Side-chain changes in a minibinder against a Microcella DUF306 protein

The target is a DUF306 domain-containing protein from Microcella, and the sequence shown may be one domain of it. The site is a face of beta strands bearing small polar side chains and glutamates, flanked by loops.

Target sequence: MRALALLAPLALATLLGGCADSAGSIEPLQGSWTLANGSDADGAFIDPTRPVTLEVEGSEFSGNSPCNVYSGTIVARGGGIDLGEGIATTEQACADPEQQALEGRYYAALSDIERAERSSGELVLTGPGVELVFAAD

The starting minibinder, 68 residues long: GRRPYYVYRRLPGDLYEEKIRSFETEEEMRRFMRERAEYVRERPASNRGRALEYRDSEGNEYIVLFRR

Predicted complex (target, then binder):
Amino acid sequence: MRALALLAPLALATLLGGCADSAGSIEPLQGSWTLANGSDADGAFIDPTRPVTLEVEGSEFSGNSPCNVYSGTIVARGGGIDLGEGIATTEQACADPEQQALEGRYYAALSDIERAERSSGELVLTGPGVELVFAAD
Amino acid sequence: GRRPYYVYRRLPGDLYEEKIRSFETEEEMRRFMRERAEYVRERPASNRGRALEYRDSEGNEYIVLFRR
């Protein structure tokens, strides 16, 4: 009388968390973005007269700077990124000198970016002495 | 290489340009622009970039930005 113990081997192999986040250091940048705030060694970026934008698809980026349109290519290197070499821009003069200075600081900040991450639905780009925080469109 | 042709449009009265399309080839870009707007001039651009200005009959300005 009784009993065969049925051993059910419940080998539930949980999927091992692969290196999904290491597959592309450019993946956090994908999408359409508007600059919410930024700073460099000279302080905060104050009062652009129009939205400053960043649109990223694959390794290509483009957008509106304070006075112009721009484009470039993201290079991923050793877990970091580089946006800085060869940013093409239109060369329209800004309506006022403060916007002209802000535009130059924006391009310099982009050129100094080394890292990208998502935080609370924002895109945060950082480099030595620079931070750019973008809100998702 | 990967040097796309970015097409930006500014509606009359807008403060900014909107990217409406990008293309991987000049032929695709030229076909798109011929169907929509008249060429006006080439504008200055930095870092080996080129910027082509177009305008349509509704007063929209188009800028095509790309690198060589």
């Amino acid at each position: 009388m009784r009993a065969l113990a049925l051993l059910a081997p419940l080998a539930l192999a949980t999927l091992l968390g692969g290196c999904a986040d290491s597959a592309g250091s450019i993946e956090p940048l994908q999408g359409s973005w508007t600059l919410a705030n930024g700073s460099d060694a000279d302080g905060a970026f104050i009062d652009p007269t129009r939205p400053v934008t960043l649109e990223v698809e694959g390794s290509e980026f483009s957008g509106n700077s304070p006075c112009n349109v721009y484009s470039g290519t993201i290079v991923a290197r050793g877990g970091g990124i580089d946006l800085g070499e060869g940013i093409a821009t239109t060369e329209q003069a800004c309506a006022d000198p403060e916007q002209q200075a802000l535009e130059g600081r924006y391009y310099a900040a982009l050129s100094d970016i080394e890292r990208a991450e998502r935080s609370s639905g924002e895109l945060v780009l950082t480099g030595p002495g620079v931070e750019l925080v973008f809100a998702a469109d | 290489g990967r040097r796309p042709y970015y097409v930006y449009r500014r509606l009359p009265g807008d403060l900014y340009e909107e990217k409406i399309r990008s293309f991987e080839t000049e032929e695709e870009m030229r076909r798109f622009m011929r169907e929509r707007a008249e060429y006006v001039r080439e504008r200055p651009a930095s870092n080996r970039g080129r910027a082509l200005e177009y305008r349509d009959s509704e007063g929209n300005e188009y800028i095509v930005l790309f690198r060589r």

All structures and binding outcomes here are computed predictions, not measurements. Each variant is made from, and compared with, the working design, meaning the best so far. Changed residues always belong to the binder, and the partners they touch belong to the target.

The first variant changes leucine 65, a strand residue resting on the target's Val69 and Tyr70, to tyrosine. Predicted affinity falls. No reliable bound structure emerges, but the ring may be too bulky for this spot.

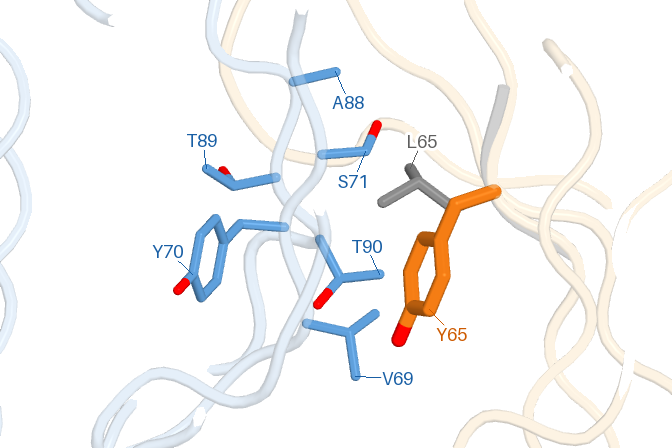
Leucine 65 to tyrosine, overlaid on the earlier pose near target Val69 and Tyr70, with the old side chain gray, the new one orange and target residues blue. The close-ups each come from a single predicted structure, whose polar contacts are dashed; the discussion ignores those that don't recur across predictions.

Next come tyrosine 8 to leucine, proline 44 to lysine and alanine 45 to histidine. Tyr8 hydrogen-bonds from the first strand to target Ser62 and the Gly63 backbone. In a loop, Pro44 pairs backbones with Glu91, while Ala45 grazes Thr89 through Glu91. The combination is predicted to impair binding. Its placement is uncertain, and no single change can be blamed.

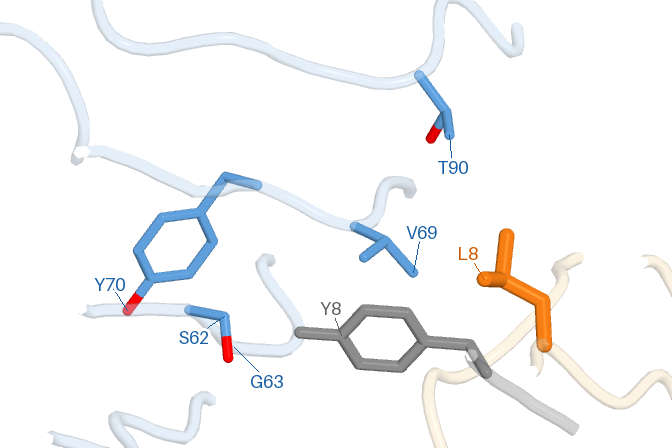
Tyrosine 8 to leucine, with target Ser62, Gly63 and Val69.

Another variant combines leucine 15 to proline, glutamate 17 to tyrosine and alanine 51 to methionine. Loop residues Leu15 and Glu17 hold target Arg50 through a backbone hydrogen bond and a salt bridge, respectively, and Ala51 brushes Thr90. Predicted affinity is lower. The new contacts are unresolved, though tyrosine cannot supply the charge that paired with Arg50.

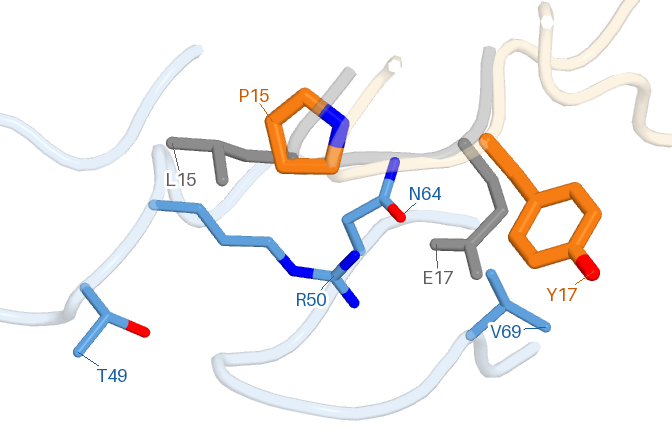
Glutamate 17 to tyrosine and leucine 15 to proline, near target Arg50 and Asn64.

Serine 46 to aspartate is paired with asparagine 47 to glycine. Both original loop residues hydrogen-bond to the target's Ile87 backbone, and Ser46 also bonds to Thr89. The pair is predicted to be harmful. There is no dependable structure, but a charge beside backbone carbonyls or a floppier loop could be responsible.

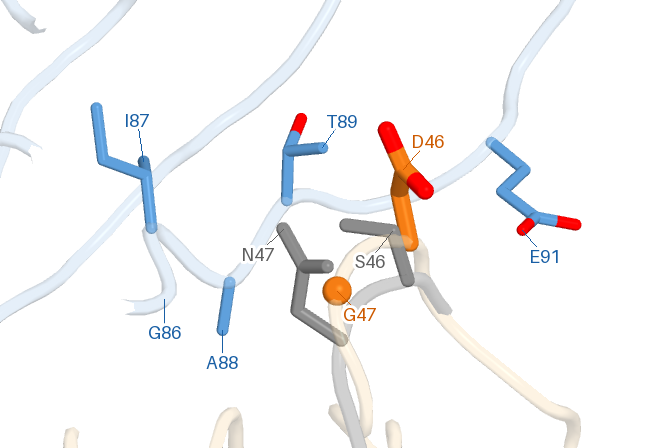
Serine 46 to aspartate and asparagine 47 to glycine, beside target Ile87 and Thr89.

Leucine 15 to histidine alters only the residue whose backbone bonds to target Arg50. The change is predicted to be harmless, with no clear gain, so it is not kept. His15 makes the same bond, presumably because a backbone contact depends little on this side-chain swap.

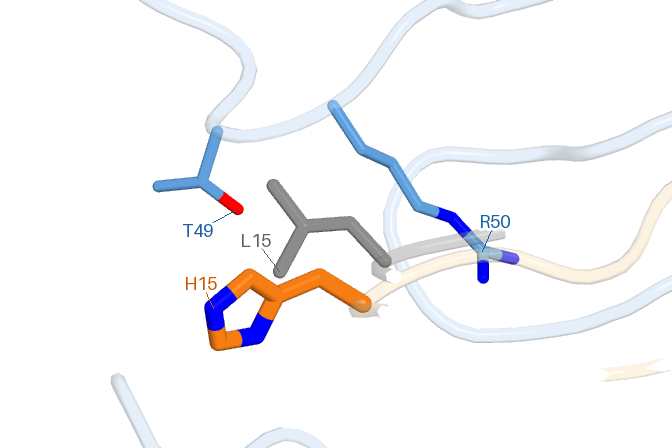
Leucine 15 to histidine, with target Thr49 and Arg50.

Glutamate 17 to glutamine, lysine 19 to glutamine and serine 46 to phenylalanine follow. Glu17 and Lys19 form salt bridges with target Arg50 and Glu55, and Ser46 bonds to Ile87 and Thr89. Together the changes are predicted to diminish binding, and the starting sequence remains the working design. The variant cannot be placed reliably; lost charge pairs and crowding at position 46 are both plausible causes.

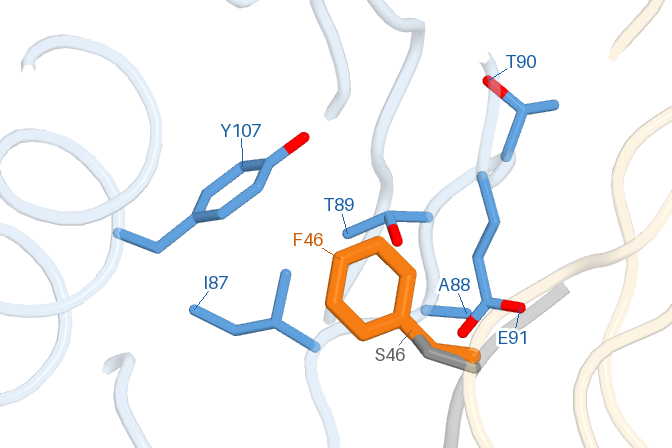
Serine 46 to phenylalanine, overlaid on the earlier pose near target Ile87, Thr89 and Glu91.

The next variant changes tyrosine 6 to glutamate and asparagine 47 to serine. Tyr6, on the first strand, lies against target Ser62 and Ser71, and Asn47 against Gly86 and Ile87. Predicted affinity rises sharply, and this becomes the working design. Glu6 hydrogen-bonds to Ser71, while Ser47 has no lasting partner. Elsewhere, binder Arg2 gains a salt bridge to target Glu60, and binder Arg48 settles against Gly86. The binder's Pro4 and Tyr16 lose their packing, and its Tyr8 loses the bond to Gly63. Smaller side chains may let the binder reseat itself, though neither change can be credited alone.

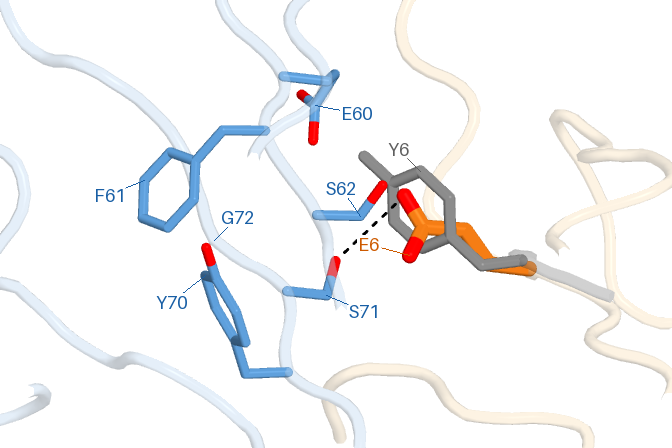
Tyrosine 6 to glutamate, with target Glu60, Ser62 and Ser71.

Leucine 15 to proline now comes with tyrosine 16 to phenylalanine and glycine 49 to alanine. Leu15 bonds to target Arg50, Tyr16 skims Arg50 and Asn64, and Gly49 just reaches Ala88. Predicted affinity is much lower. No trustworthy pose results. Since histidine was tolerated at position 15, proline may distort the loop, but it is never tested alone.

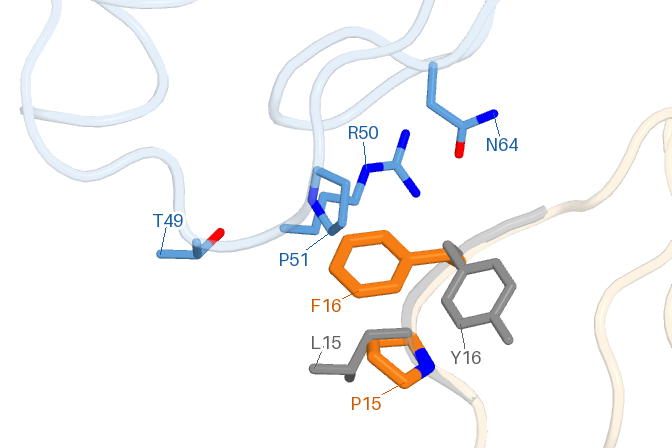
Tyrosine 16 to phenylalanine and leucine 15 to proline, overlaid on the earlier pose near target Arg50 and Asn64.

Alanine 45 to lysine changes a loop residue in light contact with target Thr89, Thr90 and Glu91. This is predicted to be very harmful. The bound arrangement is uncertain, and those faint contacts do not explain the loss. Perhaps the loop needs a small residue here, even with a glutamate nearby.

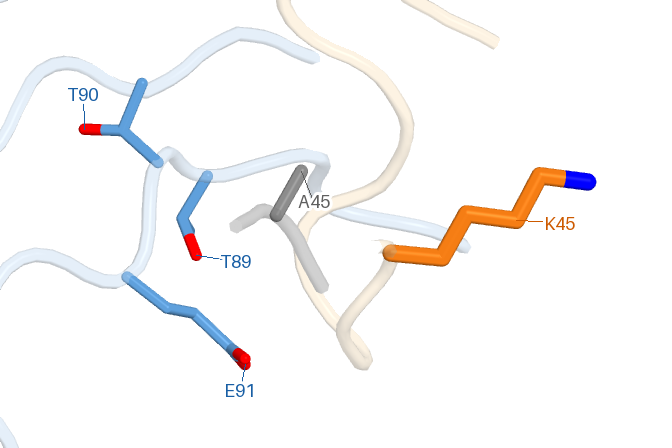
Alanine 45 to lysine, overlaid on the earlier pose beside target Thr89, Thr90 and Glu91.

Tyrosine 16 to asparagine changes a loop residue in light contact with target Arg50 and Asn64. It is predicted to boost binding greatly and is carried forward. Asn16 hydrogen-bonds to the Pro51 backbone and to Asn64, against which it also packs. Binder Arg2 loses its salt bridge, and binder Leu65 its packing against Val69. A short amide, able to donate and accept hydrogen bonds, probably fits polar groups that the ring could not engage.

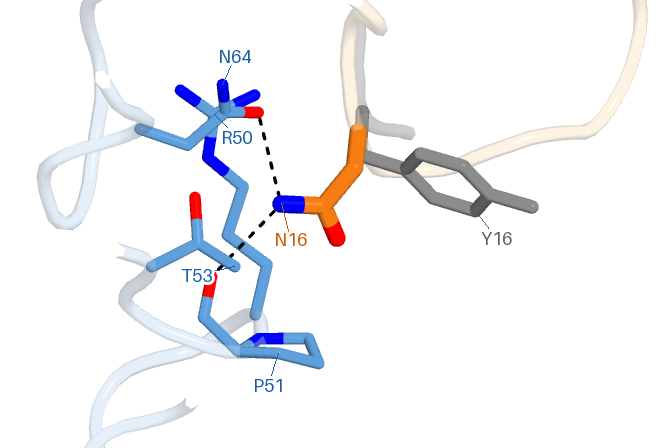
Tyrosine 16 to asparagine, with target Arg50, Pro51 and Asn64.

Three strand changes come together: glutamate 6 to isoleucine, tyrosine 8 to phenylalanine and phenylalanine 66 to isoleucine. Glu6 bonds to target Ser71 but sits near the like-charged Glu60, Tyr8 rests on Ser62 and Val69, and Phe66 has no stable contact. The set is predicted to improve binding, and all three join the working design. Ile6 packs against Ser71, Phe8 keeps the ring's contacts, and Ile66 grazes Ala88. Binder Leu65 gains packing with Val69, Ser71 and Thr89. Relief of charge repulsion and a snugger fit may both contribute, though the changes' shares are unknown.

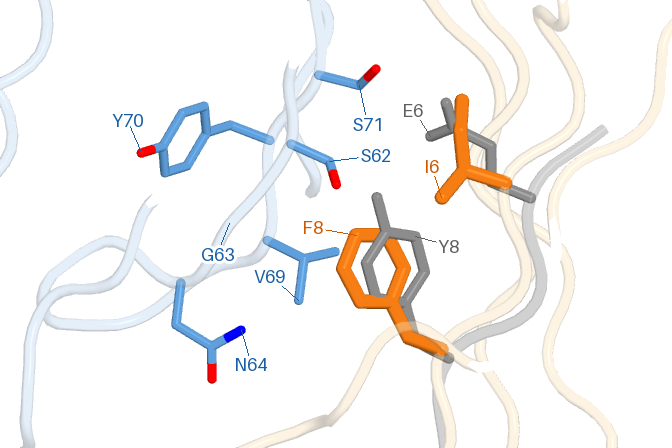
Tyrosine 8 to phenylalanine and glutamate 6 to isoleucine, with target Ser62, Val69 and Ser71.

Proline 44 to alanine accompanies leucine 65 to arginine. Pro44 pairs backbones with target Glu91, and Leu65 now nestles among Val69, Tyr70, Ser71, Ala88 and Thr89. Predicted affinity falls steeply. No reliable structure is available, but burying a long charged side chain could be costly, as could losing proline's rigidity.

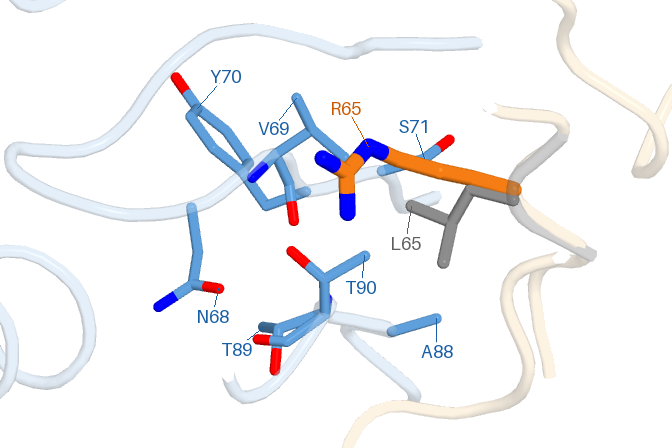
Leucine 65 to arginine, overlaid on the earlier pose among target Val69, Tyr70, Ser71 and Thr89.

Alanine 45 to proline is combined with serine 46 to tyrosine. Ala45 brushes target Thr89 through Glu91, and Ser46 hydrogen-bonds to the Thr89 backbone. The pair is predicted to impair binding severely. Pro45 only grazes Glu91, Tyr46 leans on Glu91 without bonding to Thr89, and binder Pro44 loses its hold on Glu91. The loop appears to be pushed out of its backbone pairing.

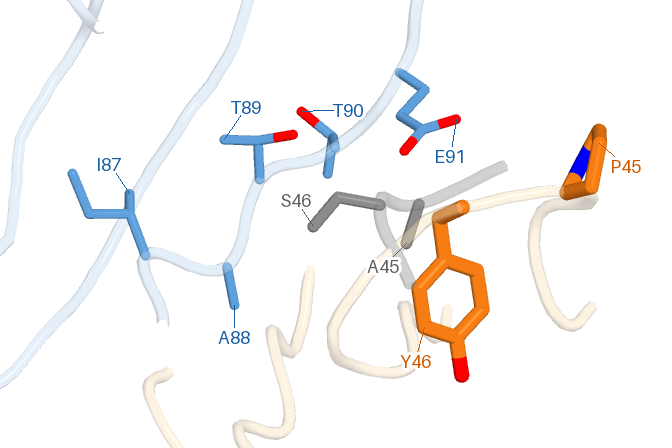
Serine 46 to tyrosine and alanine 45 to proline, near target Thr89 and Glu91.

Lysine 19 to histidine and isoleucine 63 to leucine both lie on strands. Lys19 now forms its salt bridge with target Glu57, and Ile63 skims Val69 and Thr90. Predicted affinity is about the same, so the working design stands. His19 hydrogen-bonds to and packs against Glu55, perhaps offsetting the lost bridge, while Leu63 stays marginal.

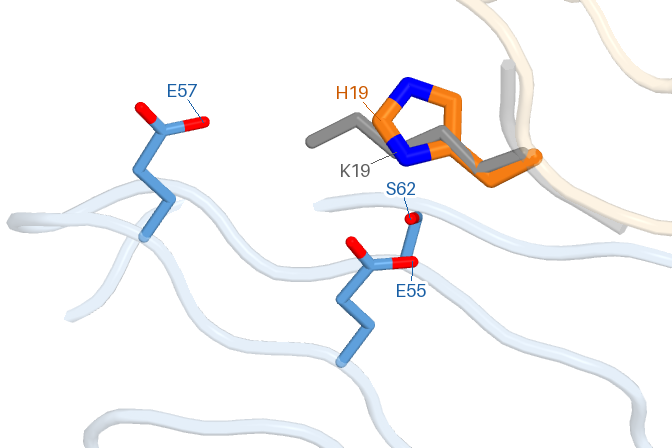
Lysine 19 to histidine, with target Glu55, Glu57 and Ser62.

Another variant carries serine 46 to tyrosine, alanine 51 to arginine and leucine 65 to glutamate. Ser46 bonds to target Thr89, Ala51 brushes Thr90, and Leu65 fills the patch around Val69. It is predicted to diminish binding greatly. Its contacts cannot be assigned, but bulk at position 46 and buried charge at 65 are likely liabilities.

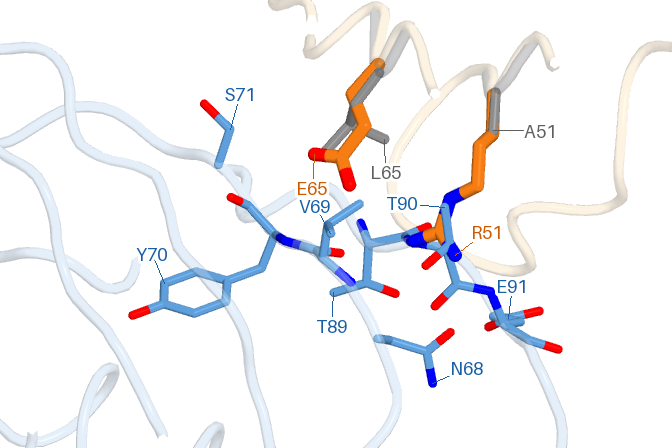
Leucine 65 to glutamate and alanine 51 to arginine, overlaid on the earlier pose near target Val69 and Thr90.

Phenylalanine 8 to isoleucine is joined by glutamate 17 to isoleucine and proline 44 to lysine. Phe8 covers target Ser62 and Val69, Glu17 pairs with Arg50 and bonds through its backbone to Asn64, and Pro44 holds Glu91. Predicted affinity is far lower. Ile8 touches Asn64 and Val69, Ile17 moves to Pro51, and Lys44 keeps the Glu91 contacts. The binder's Leu15 and Asn16 lose their hydrogen bonds, and its Arg10 ends up near the like-charged target Arg50. This suggests that Glu17 helps anchor its loop, although its effect is not isolated.

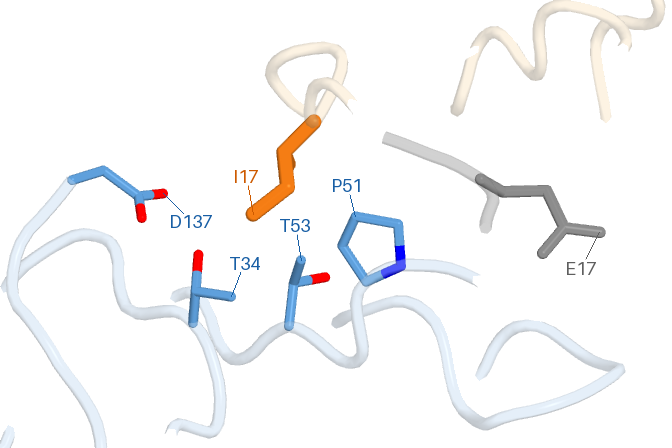
Glutamate 17 to isoleucine, with the old binder overlaid on the new pose, near target Pro51 and Thr53.

Asparagine 16 to phenylalanine comes with lysine 19 to arginine. Asn16 bonds to target Pro51 and Asn64, and Lys19 pairs with Glu57. Predicted affinity falls. Arg19 bridges to both Glu55 and Glu57, but Phe16 merely rests on Pro51, and the binder's Ile6 and Leu15 lose packing. The missing amide hydrogen bonds probably outweigh the added charge pairing.

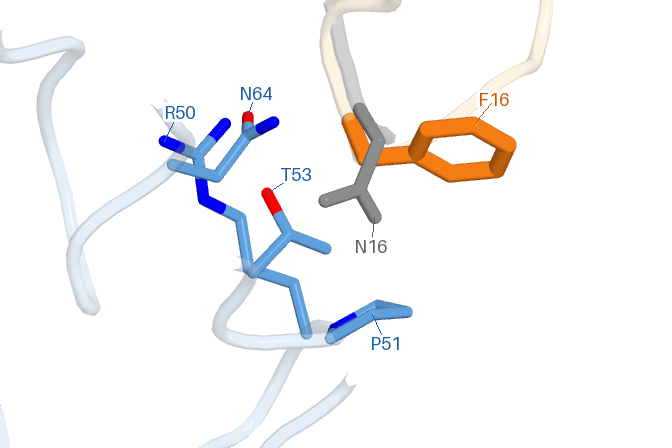
Asparagine 16 to phenylalanine, with target Pro51 and Asn64.

Phenylalanine 8 to leucine is paired with arginine 43 to aspartate. Phe8 lies on target Ser62 and Val69, and loop residue Arg43 hydrogen-bonds to Gln92. The changes are predicted to be very harmful. The pose is unresolved; leucine may cover the strands less well, and aspartate may fall short of Gln92 or repel target Glu91.

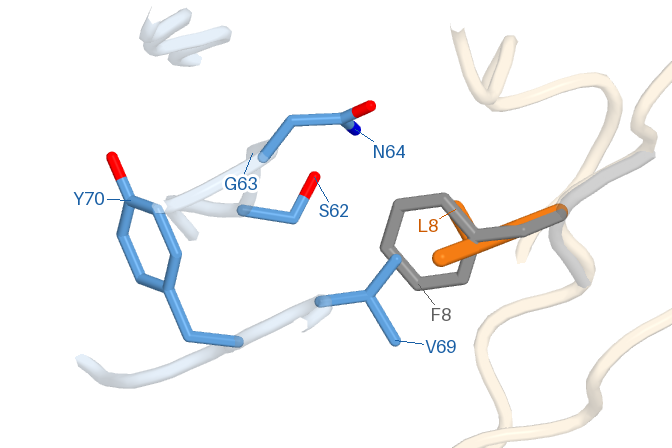
Phenylalanine 8 to leucine, overlaid on the earlier pose near target Ser62 and Val69.

The best design overall carries tyrosine 6 to isoleucine, tyrosine 8 to phenylalanine, tyrosine 16 to asparagine, asparagine 47 to serine and phenylalanine 66 to isoleucine. Its predicted affinity is far higher than that of the start, and its interface is modelled with confidence.

Its sequence: GRRPYIVFRRLPGDLNEEKIRSFETEEEMRRFMRERAEYVRERPASSRGRALEYRDSEGNEYIVLIRR

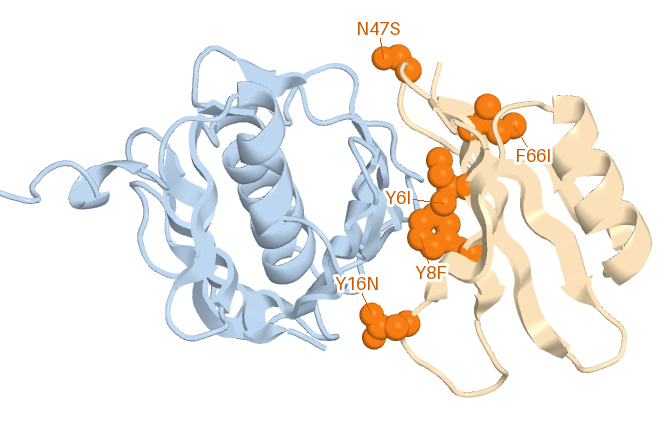
The whole final complex, with the target pale blue, the binder pale orange and side chains that differ from the start as orange spheres.

Against this target's strands, the predictions favor nonpolar binder residues: isoleucine at 6, an aromatic ring at 8 and leucine at 65. Beside them, binder Arg67, never varied, pairs with target Glu60, and position 19 suits a residue that can bond to Glu55 or Glu57. On one flank, the predictions favor a short amide at 16 for target Pro51 and Asn64, the clearest single gain, and an acidic residue at 17 for Arg50. On the other, they favor the binder's compact Pro44, Ala45 and Ser46 loop, pairing backbones with target Thr89 and Glu91, with binder Arg43 reaching Gln92.

The predictions argue against lysine at 45, tyrosine at 65 and aromatic rings at 16. With less certainty, because these changes came in groups, they also disfavor charge at 65, bulky or acidic residues at 46, proline at 15, and losing the ring at 8 or the negative charge at 17.